Side-chain replacements in a minibinder against an archaeal GINS protein

A tryptophan on one of the target's helices sits in the middle of the binding site, with acidic residues on the same helix and a proline-containing loop alongside. The target is a GINS subunit domain-containing protein from unclassified Candidatus Bathyarchaeota, possibly a single domain of it. The structures and binding effects described here are computed estimates, and experiments would be needed to confirm them.

Target sequence: MSSTVAHLYYETRQIALRAKKKIPAISTPGISMPGVDEGREFSTWFWVSRELVDLGLAEYSADPLSQTEWTQVHFKERLNPAGPPGPLPDDFYARAYQSFNLIKLDKDKASNLGRMRARFKEILESRIGRIARMASAEADSPTPPLQKEEEQLYEMVHHQIMAWREDLRGLGE

Starting binder sequence: SEEASRKIYEDSADMLVTLRALLRALLKAEMEGASPEIRAKIKYQLDLLTYRYEENQKWIEILEANQ

In silico complex, binder last:
């Protein structure tokens, strides 16, 4: 999955908001959003949400990844560093993408960006290491559940390593 | 072809930038009480581009399924 494809999915994933002012109805072939009264909670595509928030019509009503989820994922990735990749929360990378974008748009939370980047980098490097080790094995298919982004990485690395092994194994022929 | 696949992805990303701009224009027109004619023109362009975007998303799903 290319970074462009991942970003397209992340921008069309739903996100929770609260109307700050009455929001007019929007009806298009790809998006149908009824009018929303002030104070009402609703969900829409992330790219729509960015325009609503920028215009002051809405505010985000929940973090895409909770602080509890961030803490638990970070803690679990530090346990058993040589182990296989454990499960992540559903849609982890999409929710992380949205969380980083919310911080950049919300001036009140900008001070936490550095800490969030560091935590995510530690999680990401841990995931890469675990997936790479698993992809290098001669085992058939992975057993643990991976995120869609991680499955693509695993398949690409595993197939390349298997092809390389077959080429070199043939030297003994 | 890989070049054709790359263009579909790049076109979708470019369309999303324009979709955001059109949506912002429509929302501002609604907030400012612009004439029905102005709002209809913006909505027409938004509808047209949304349709093209969704068609590209269908092609992307097909391409990913055939990996």
């Amino acid at each position: 999955m290319s970074s462009t494809v991942a970003h397209l999915y992340y921008e069309t994933r739903q996100i929770a908001l609260r109307a700050k002012k009455k929001i007019p109805a929007i009806s298009t072939p790809g998006i149908s959003m009824p009018g929303v009264d002030e104070g009402r909670e609703f969900s829409t595509w992330f790219w729509v949400s960015r325009e609503l928030v920028d215009l002051g019509l809405a505010e985000y009503s929940a973090d895409p990844l909770s602080q509890t989820e961030w803490t638990q994922v970070h803690f679990k990735e530090r346990l058993n560093p040589a182990g296989p990749p454990g499960p992540l929360p559903d849609d982890f990378y999409a929710r992380a993408y949205q969380s980083f974008n919310l911080i950049k748009l919300d001036k009140d939370k900008a001070s936490n960006l550095g800490r969030m980047r560091a935590r995510f980098k530690e999680i990401l490097e841990s995931r890469i290491g675990r997936i790479a080790r698993m992809a290098s094995a001669e085992a058939d298919s992975p057993t643990p559940p991976l995120q869609k982004e991680e499955e693509q990485l695993y398949e690409m690395v595993h197939h390349q390593i298997m092809a390389w092994r077959e080429d070199l194994r043939g030297l003994g022929e | 072809s890989e070049e054709a696949s790359r263009k579909i992805y790049e076109d979708s990303a470019d369309m999303l930038v324009t979709l955001r701009a059109l949506l912002r224009a429509l929302l501002k027109a609604e907030m400012e009480g612009a004439s029905p004619e102005i709002r209809a023109k913006i909505k027409y362009q938004l509808d047209l581009l949304t349709y093209r975007y969704e068609e590209n998303q269908k092609w992307i799903e097909i391409l990913e399924a055939n990996q």

The 67-residue binder lays two helices across the site. On the first, Leu16, Leu19, Arg20 and Leu23 surround the target's tryptophan, Trp47, while Arg20 pairs with target Glu51 and Arg24 with target Glu51 and Asp54. The second runs along the target loop from Ser27 to Gly30. Each candidate is made from the best design so far and compared with it.

The first candidate carries Glu64Phe, near the end of the binder's second helix, and computed binding goes up sharply. The glutamate only grazes target Met1 and Val5. The phenylalanine settles against target Met1, Ala6, Tyr9, Tyr10, Lys148 and Glu149, and its backbone hydrogen-bonds to Gln152. An aromatic ring probably suits this pocket of tyrosines and long side-chain stems better than a carboxylate does. Phe64 is carried forward.

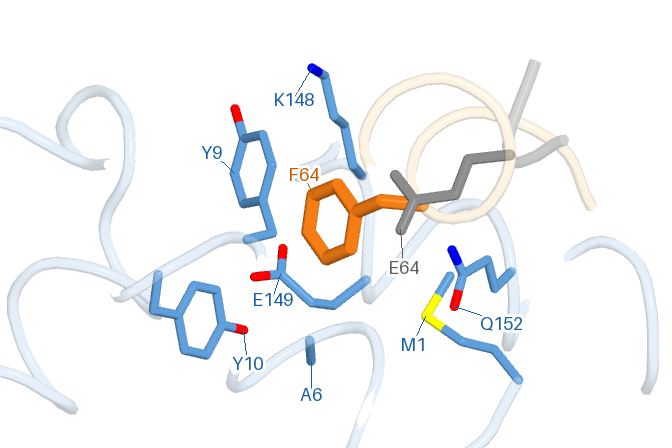
Glu64Phe among target Met1, Ala6, Tyr9, Tyr10, Lys148, Glu149 and Gln152, with the old side chain in gray, the new one in orange and target residues in blue. These views use one predicted model apiece and draw its polar contacts as dashes; the description keeps to bonds found in a majority of the models.

Asp47Glu, in the binder's second helix, leaves computed binding essentially unchanged. Both acids rest on target Thr28 and Pro29. The longer one gives up a hydrogen bond to Thr28, and binder Lys43 loses its bond to the target's Ser27 backbone, apparently at little cost. Asp47 stays.

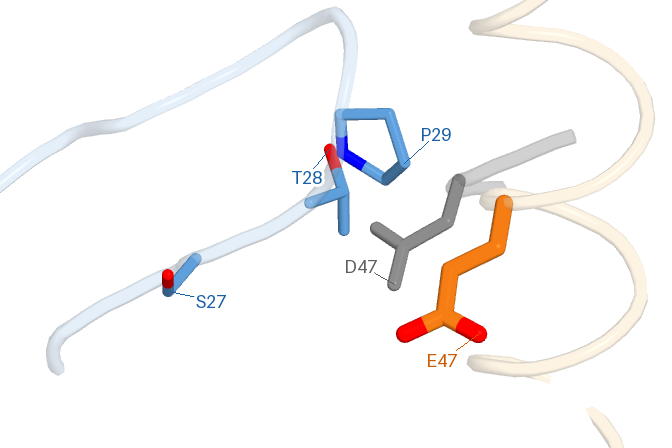
Asp47Glu beside target Ser27, Thr28 and Pro29.

Pairing Gln57Ser with Ile60Val gives a predicted loss. Binder Gln57 hydrogen-bonds to the backbone of target Leu8 and lies against Thr12, whereas serine hardly reaches the surface. At position 60, valine keeps target Leu8 but loses target Tyr9. Either shortening could loosen the fit against the target's first helix, and neither is kept.

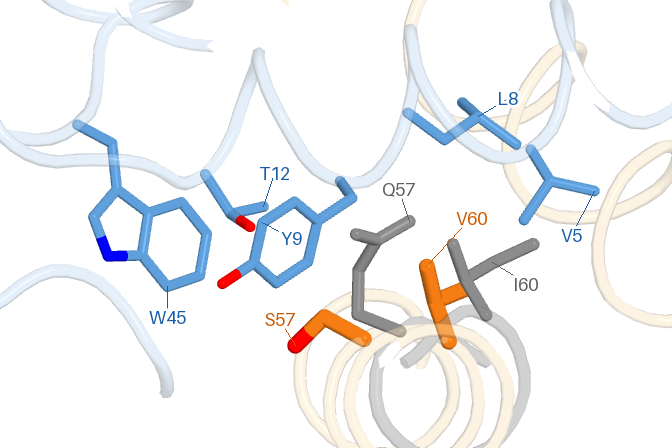
Gln57Ser and Ile60Val with target Val5, Leu8, Tyr9, Thr12 and Trp45.

With Leu23Tyr and Leu46Phe, one on each binder helix, computed binding goes up. Tyr23 retains the leucine's contacts with target Trp47, Val48 and Glu51 and extends to Ile26 and Leu52. Leu46 only brushes target Thr28, but Phe46 presses against both Thr28 and Trp47. The rings plausibly fill space between the tryptophan and the loop, although their separate shares are unknown. Both join the best design so far.

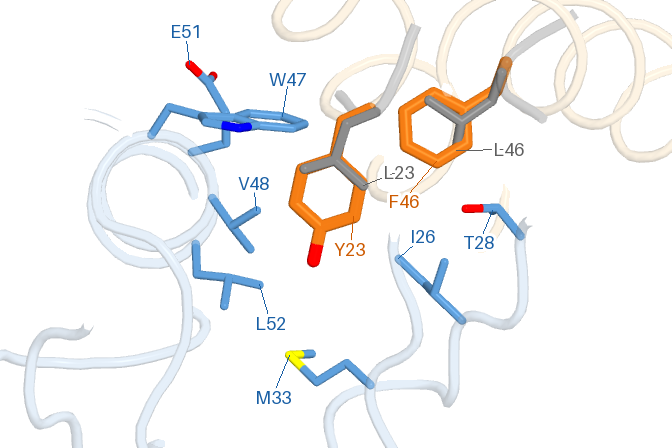
Leu23Tyr and Leu46Phe with target Ile26, Thr28, Met33, Trp47, Val48, Glu51 and Leu52.

Glu30Asp together with Glu54Tyr produces a predicted gain. The shorter acid at binder position 30 largely withdraws from target Pro24, and Tyr54 lies on target Gly30 as the glutamate did. Elsewhere, binder Gln57 gains a hydrogen bond to target Thr12 and binder Leu63 reaches target Val5. A flat ring can cover the backbone that a glycine leaves exposed, but the contacts do not clearly explain the gain. Both replacements are kept.

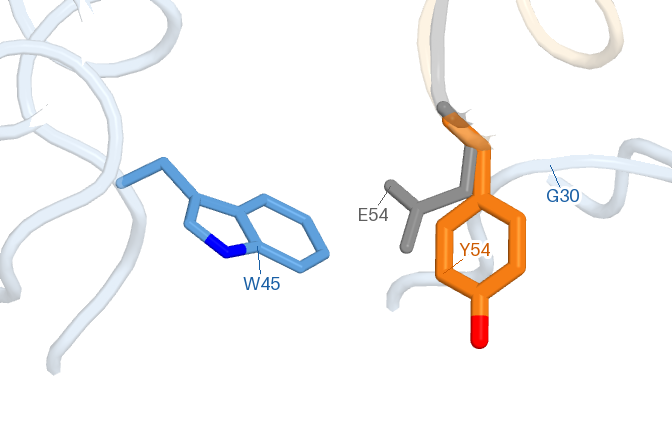
Glu54Tyr near target Gly30 and Trp45.

Computed binding goes down steeply for Arg20Leu with Tyr23Asp. No reliable bound arrangement emerges, so only the old contacts can guide interpretation. Leucine cannot form Arg20's salt bridge to target Glu51. Aspartate would put a negative charge near that same glutamate, in the largely nonpolar space that Tyr23 fills between target Met33, Trp47, Val48 and Leu52. The pair is discarded.

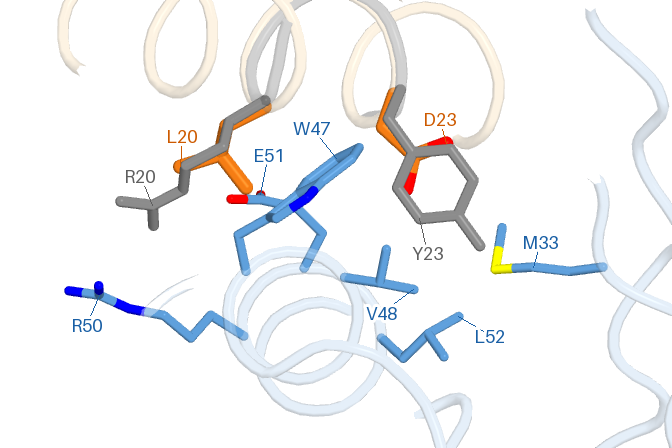
Arg20Leu and Tyr23Asp laid onto the earlier pose, with target Met33, Trp47, Val48, Arg50, Glu51 and Leu52.

Tyr23Val on its own brings a predicted loss. Valine still touches target Trp47 and Glu51 but falls short of Met33, Val48 and Leu52. This suggests that the position needs reach as well as nonpolar character, and Tyr23 remains.

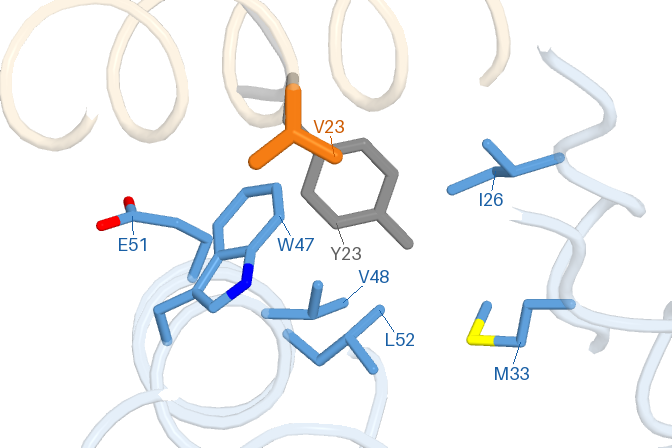
Tyr23Val with target Ile26, Met33, Trp47, Val48, Glu51 and Leu52.

The combination of Leu16Phe and Tyr53Leu results in a large predicted loss. Binder Phe16 stays on target Trp47 but trades Glu11 for Leu8 and Thr12. Tyr53 skims Leu8, Thr12 and Trp47, while Leu53 has no lasting contact. Binder Ser12 also leaves target Leu8, and Gln57 loses its hydrogen bond. Moving the ring from one helix to the other may disturb how the binder sits, and neither replacement is adopted.

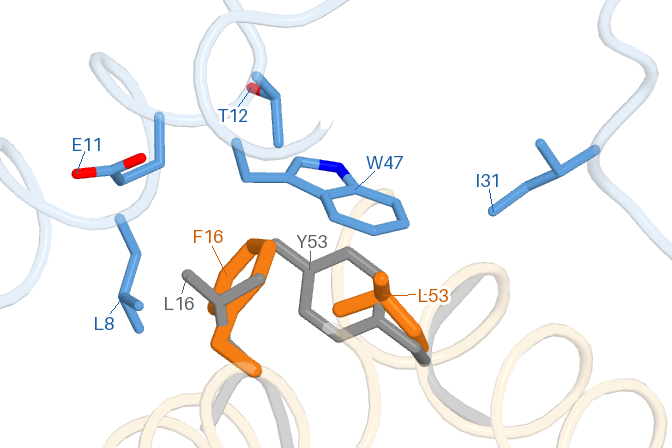
Leu16Phe and Tyr53Leu with target Leu8, Glu11, Thr12, Ile31 and Trp47.

For Arg20Lys with Leu63Glu, computed binding goes down. Binder Lys20 still lies on target Trp47 and Glu51, but despite its positive charge it does not reproduce the salt bridge. Glu63 abandons the leucine's nonpolar contact with target Val5 and only grazes Gln152. Either change could be responsible, and both are dropped.

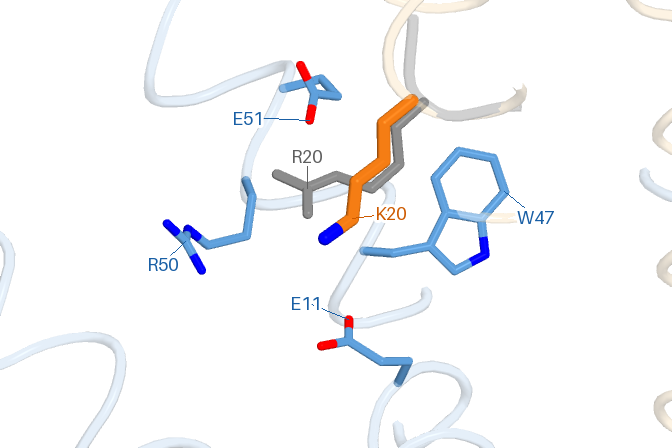
Arg20Lys with target Glu11, Trp47, Arg50 and Glu51.

A predicted loss follows Thr50Ser and Glu61Arg, both in the binder's second helix. Thr50 hydrogen-bonds to target Thr28 and touches Ile31. Serine, lacking the methyl group, loses Ile31 and bonds to the Pro29 backbone instead. Arg61 stays on target Tyr9 but forfeits the glutamate's salt bridge to target Arg13. Poorer loop packing and the charge reversal are both plausible causes, and the best design so far stands.

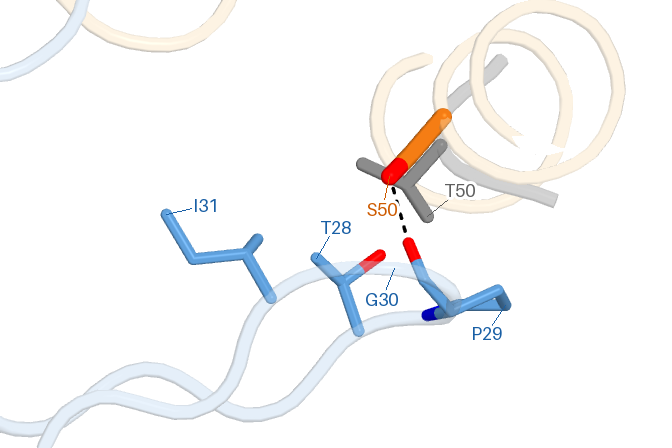
Thr50Ser beside target Thr28, Pro29, Gly30 and Ile31.

Ile60Val combined with Glu61Leu makes computed binding go down. Binder Val60 slips off target Leu8 and Tyr9, and Leu61 keeps target Tyr9 but cannot pair with Arg13. Valine 60 and removal of the acid at 61 have each appeared in another unfavorable pair, which implicates both without isolating either. Ile60 and Glu61 are retained.

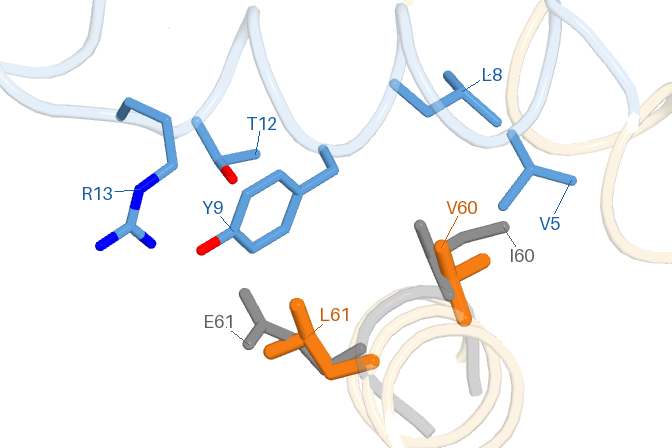
Ile60Val and Glu61Leu with target Val5, Leu8, Tyr9, Thr12 and Arg13.

Phe64Met with Ala65Val also registers a predicted loss. Methionine occupies much of the same pocket, picking up target Val5 but missing Tyr10, while binder Val65 loses the alanine's faint contact with target Lys148. A flexible chain may fill the pocket less well than a ring, though valine's weaker preference for helices could also contribute. Neither is carried forward.

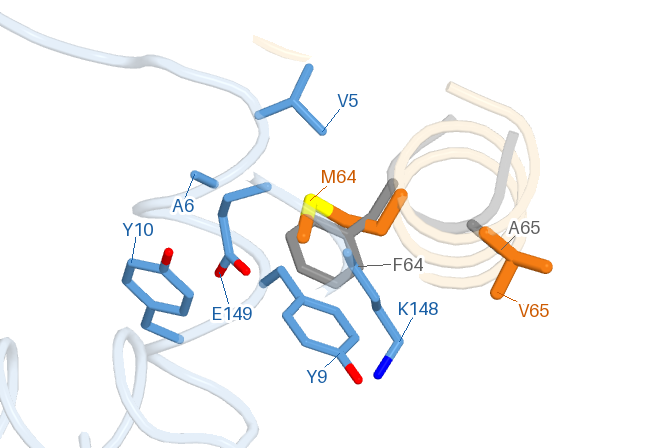
Phe64Met and Ala65Val with target Val5, Ala6, Tyr9, Tyr10, Lys148 and Glu149.

Tyr9Leu, in the binder's first helix, makes no appreciable difference to computed binding. The tyrosine touches target Thr4 and Val5, and leucine keeps only Val5. A ring therefore seems unnecessary at this edge of the interface, but without a gain the binder keeps Tyr9.

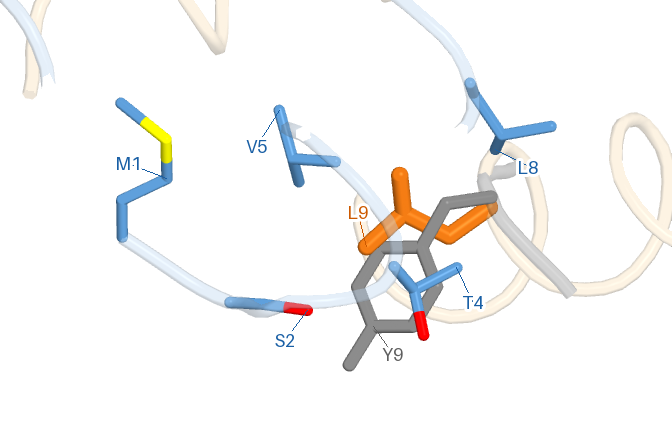
Tyr9Leu near target Met1, Ser2, Thr4, Val5 and Leu8.

When Tyr9Trp accompanies Phe64Asp, the predicted loss is large. Binder Trp9 shifts from target Thr4 toward Leu8 while holding Val5. Asp64 forms a salt bridge with target Lys148 but gives up the ring's packing, and binder Gln57 leaves target Thr12. An ion pair is probably a poor exchange for a filled pocket, although the tryptophan may share the blame. This candidate is set aside.

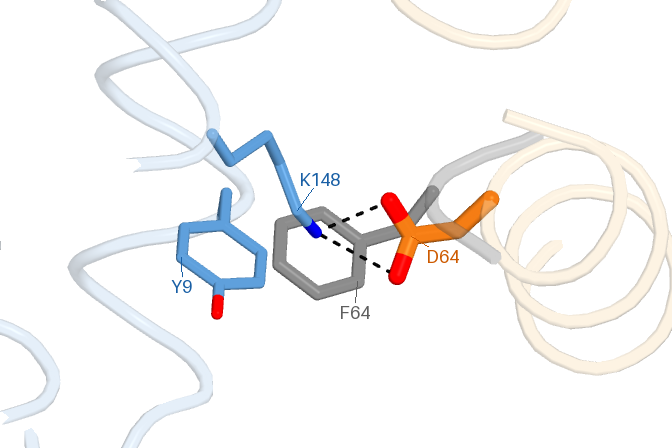
Phe64Asp with target Tyr9 and Lys148, the old binder laid onto the new pose.

Leu16Val and Leu27Ile, both in the binder's first helix, send computed binding far down. Val16 no longer reaches target Glu11 or Trp47. Ile27 keeps target Pro24 and Leu55 but loses Leu52 and Leu57. Binder Tyr23 and Phe46 also come away from Trp47, though Tyr53 gains a hydrogen bond to it. Side chains that branch next to the backbone seem to fit less well here than leucine, and both leucines stay.

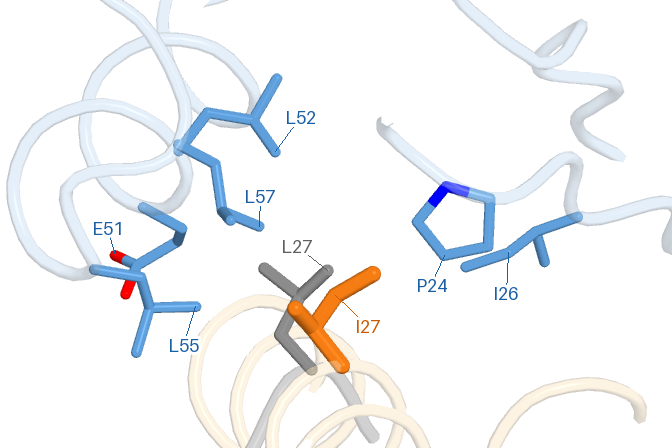
Leu27Ile with target Pro24, Ile26, Glu51, Leu52, Leu55 and Leu57.

Asp47Glu paired with Phe64Leu yields a predicted loss. Binder Glu47 rests on target Thr28 and Pro29 as the aspartate does, but Leu64 finds no stable contact. Since Asp47Glu alone was neutral in an earlier design, the vacated pocket is the likelier cause. The pair is not kept.

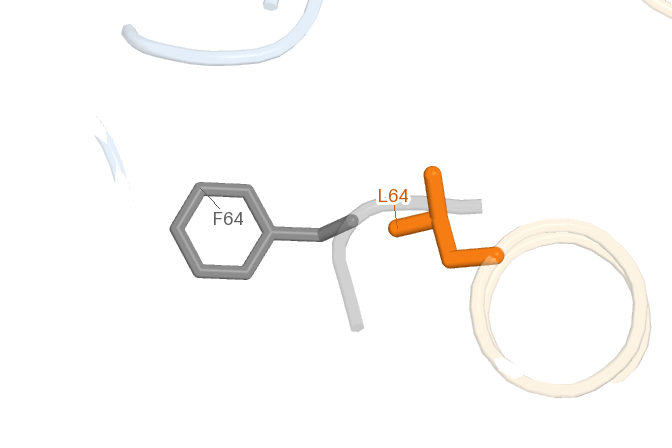
Phe64Leu with the old binder laid onto the new pose, and no target residue near enough to be drawn.

With Phe64Leu alone, computed binding goes down. Leucine touches only target Val5, leaving Ala6, Tyr9, Tyr10, Lys148 and Glu149, and binder Gln57 detaches from target Thr12. Nonpolar character alone thus appears insufficient in this pocket, and Phe64 is retained.

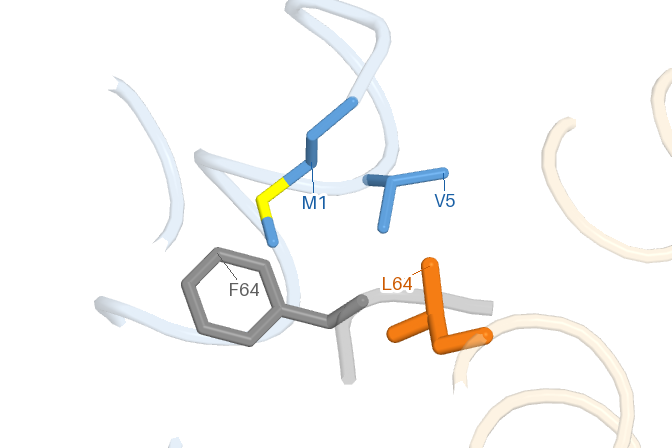
Phe64Leu near target Met1 and Val5, the old binder laid onto the new pose.

Ala13Leu with Asp47Gln incurs a large predicted loss. Binder Leu13 adds packing against target Thr4 and Leu8, where alanine only grazes Leu8. Gln47 keeps target Thr28 but loses Pro29, binder Thr50 slides from Thr28 toward Gly30, and binder Lys43 loses its bond to the Ser27 backbone. Extra bulk at 13 may displace the binder, or the loop may be held better with an acid at 47. Neither replacement is kept.

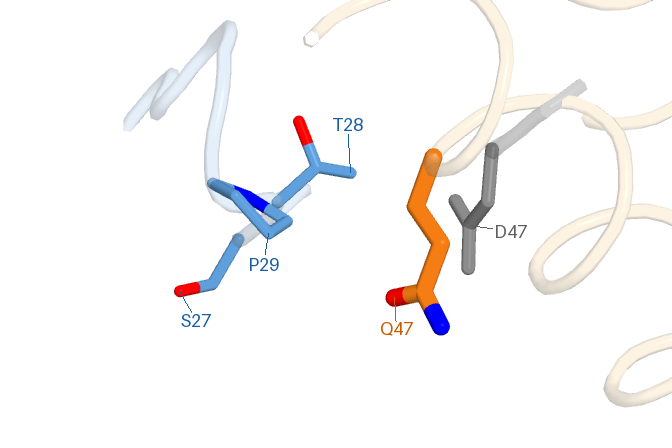
Asp47Gln beside target Ser27, Thr28 and Pro29.

The best design overall carries Leu23Tyr, Glu30Asp, Leu46Phe, Glu54Tyr and Glu64Phe. It shows a large predicted gain over the start, and its interface is modelled with confidence.

Final binder sequence: SEEASRKIYEDSADMLVTLRALYRALLKADMEGASPEIRAKIKYQFDLLTYRYYENQKWIEILFANQ

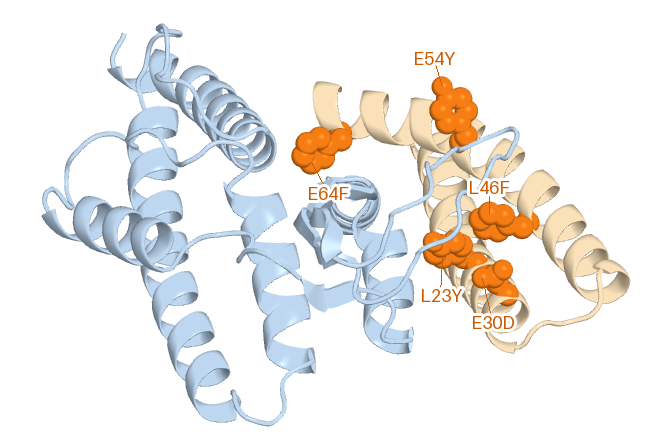
The final complex, with the target in pale blue, the binder in pale orange and side chains that differ from the start as orange spheres.

For this target, the predictions favor aromatic side chains in two regions. The clearest is binder position 64, where phenylalanine fills the pocket between target Tyr9, Tyr10, Lys148 and Glu149 and is preferred to leucine or glutamate. The other surrounds target Trp47, where Tyr23 is preferred to valine and is joined by Phe46. Tyr54 over the target loop is favored only as part of a pair with Asp30.

Paired replacements also point, less firmly, to keeping binder leucines at 16 and 27, a small residue at 13, Thr50 against the loop, and Gln57 and Ile60 against the target's first helix. The favored charges are binder Arg20 opposite target Glu51 and binder Glu61 opposite target Arg13. Binder position 9 tolerates leucine, and position 47 accepts either acid. The predictions argue against shortening the side chains that carry the interface, placing acids in its largely nonpolar pockets, and giving up its existing salt bridges.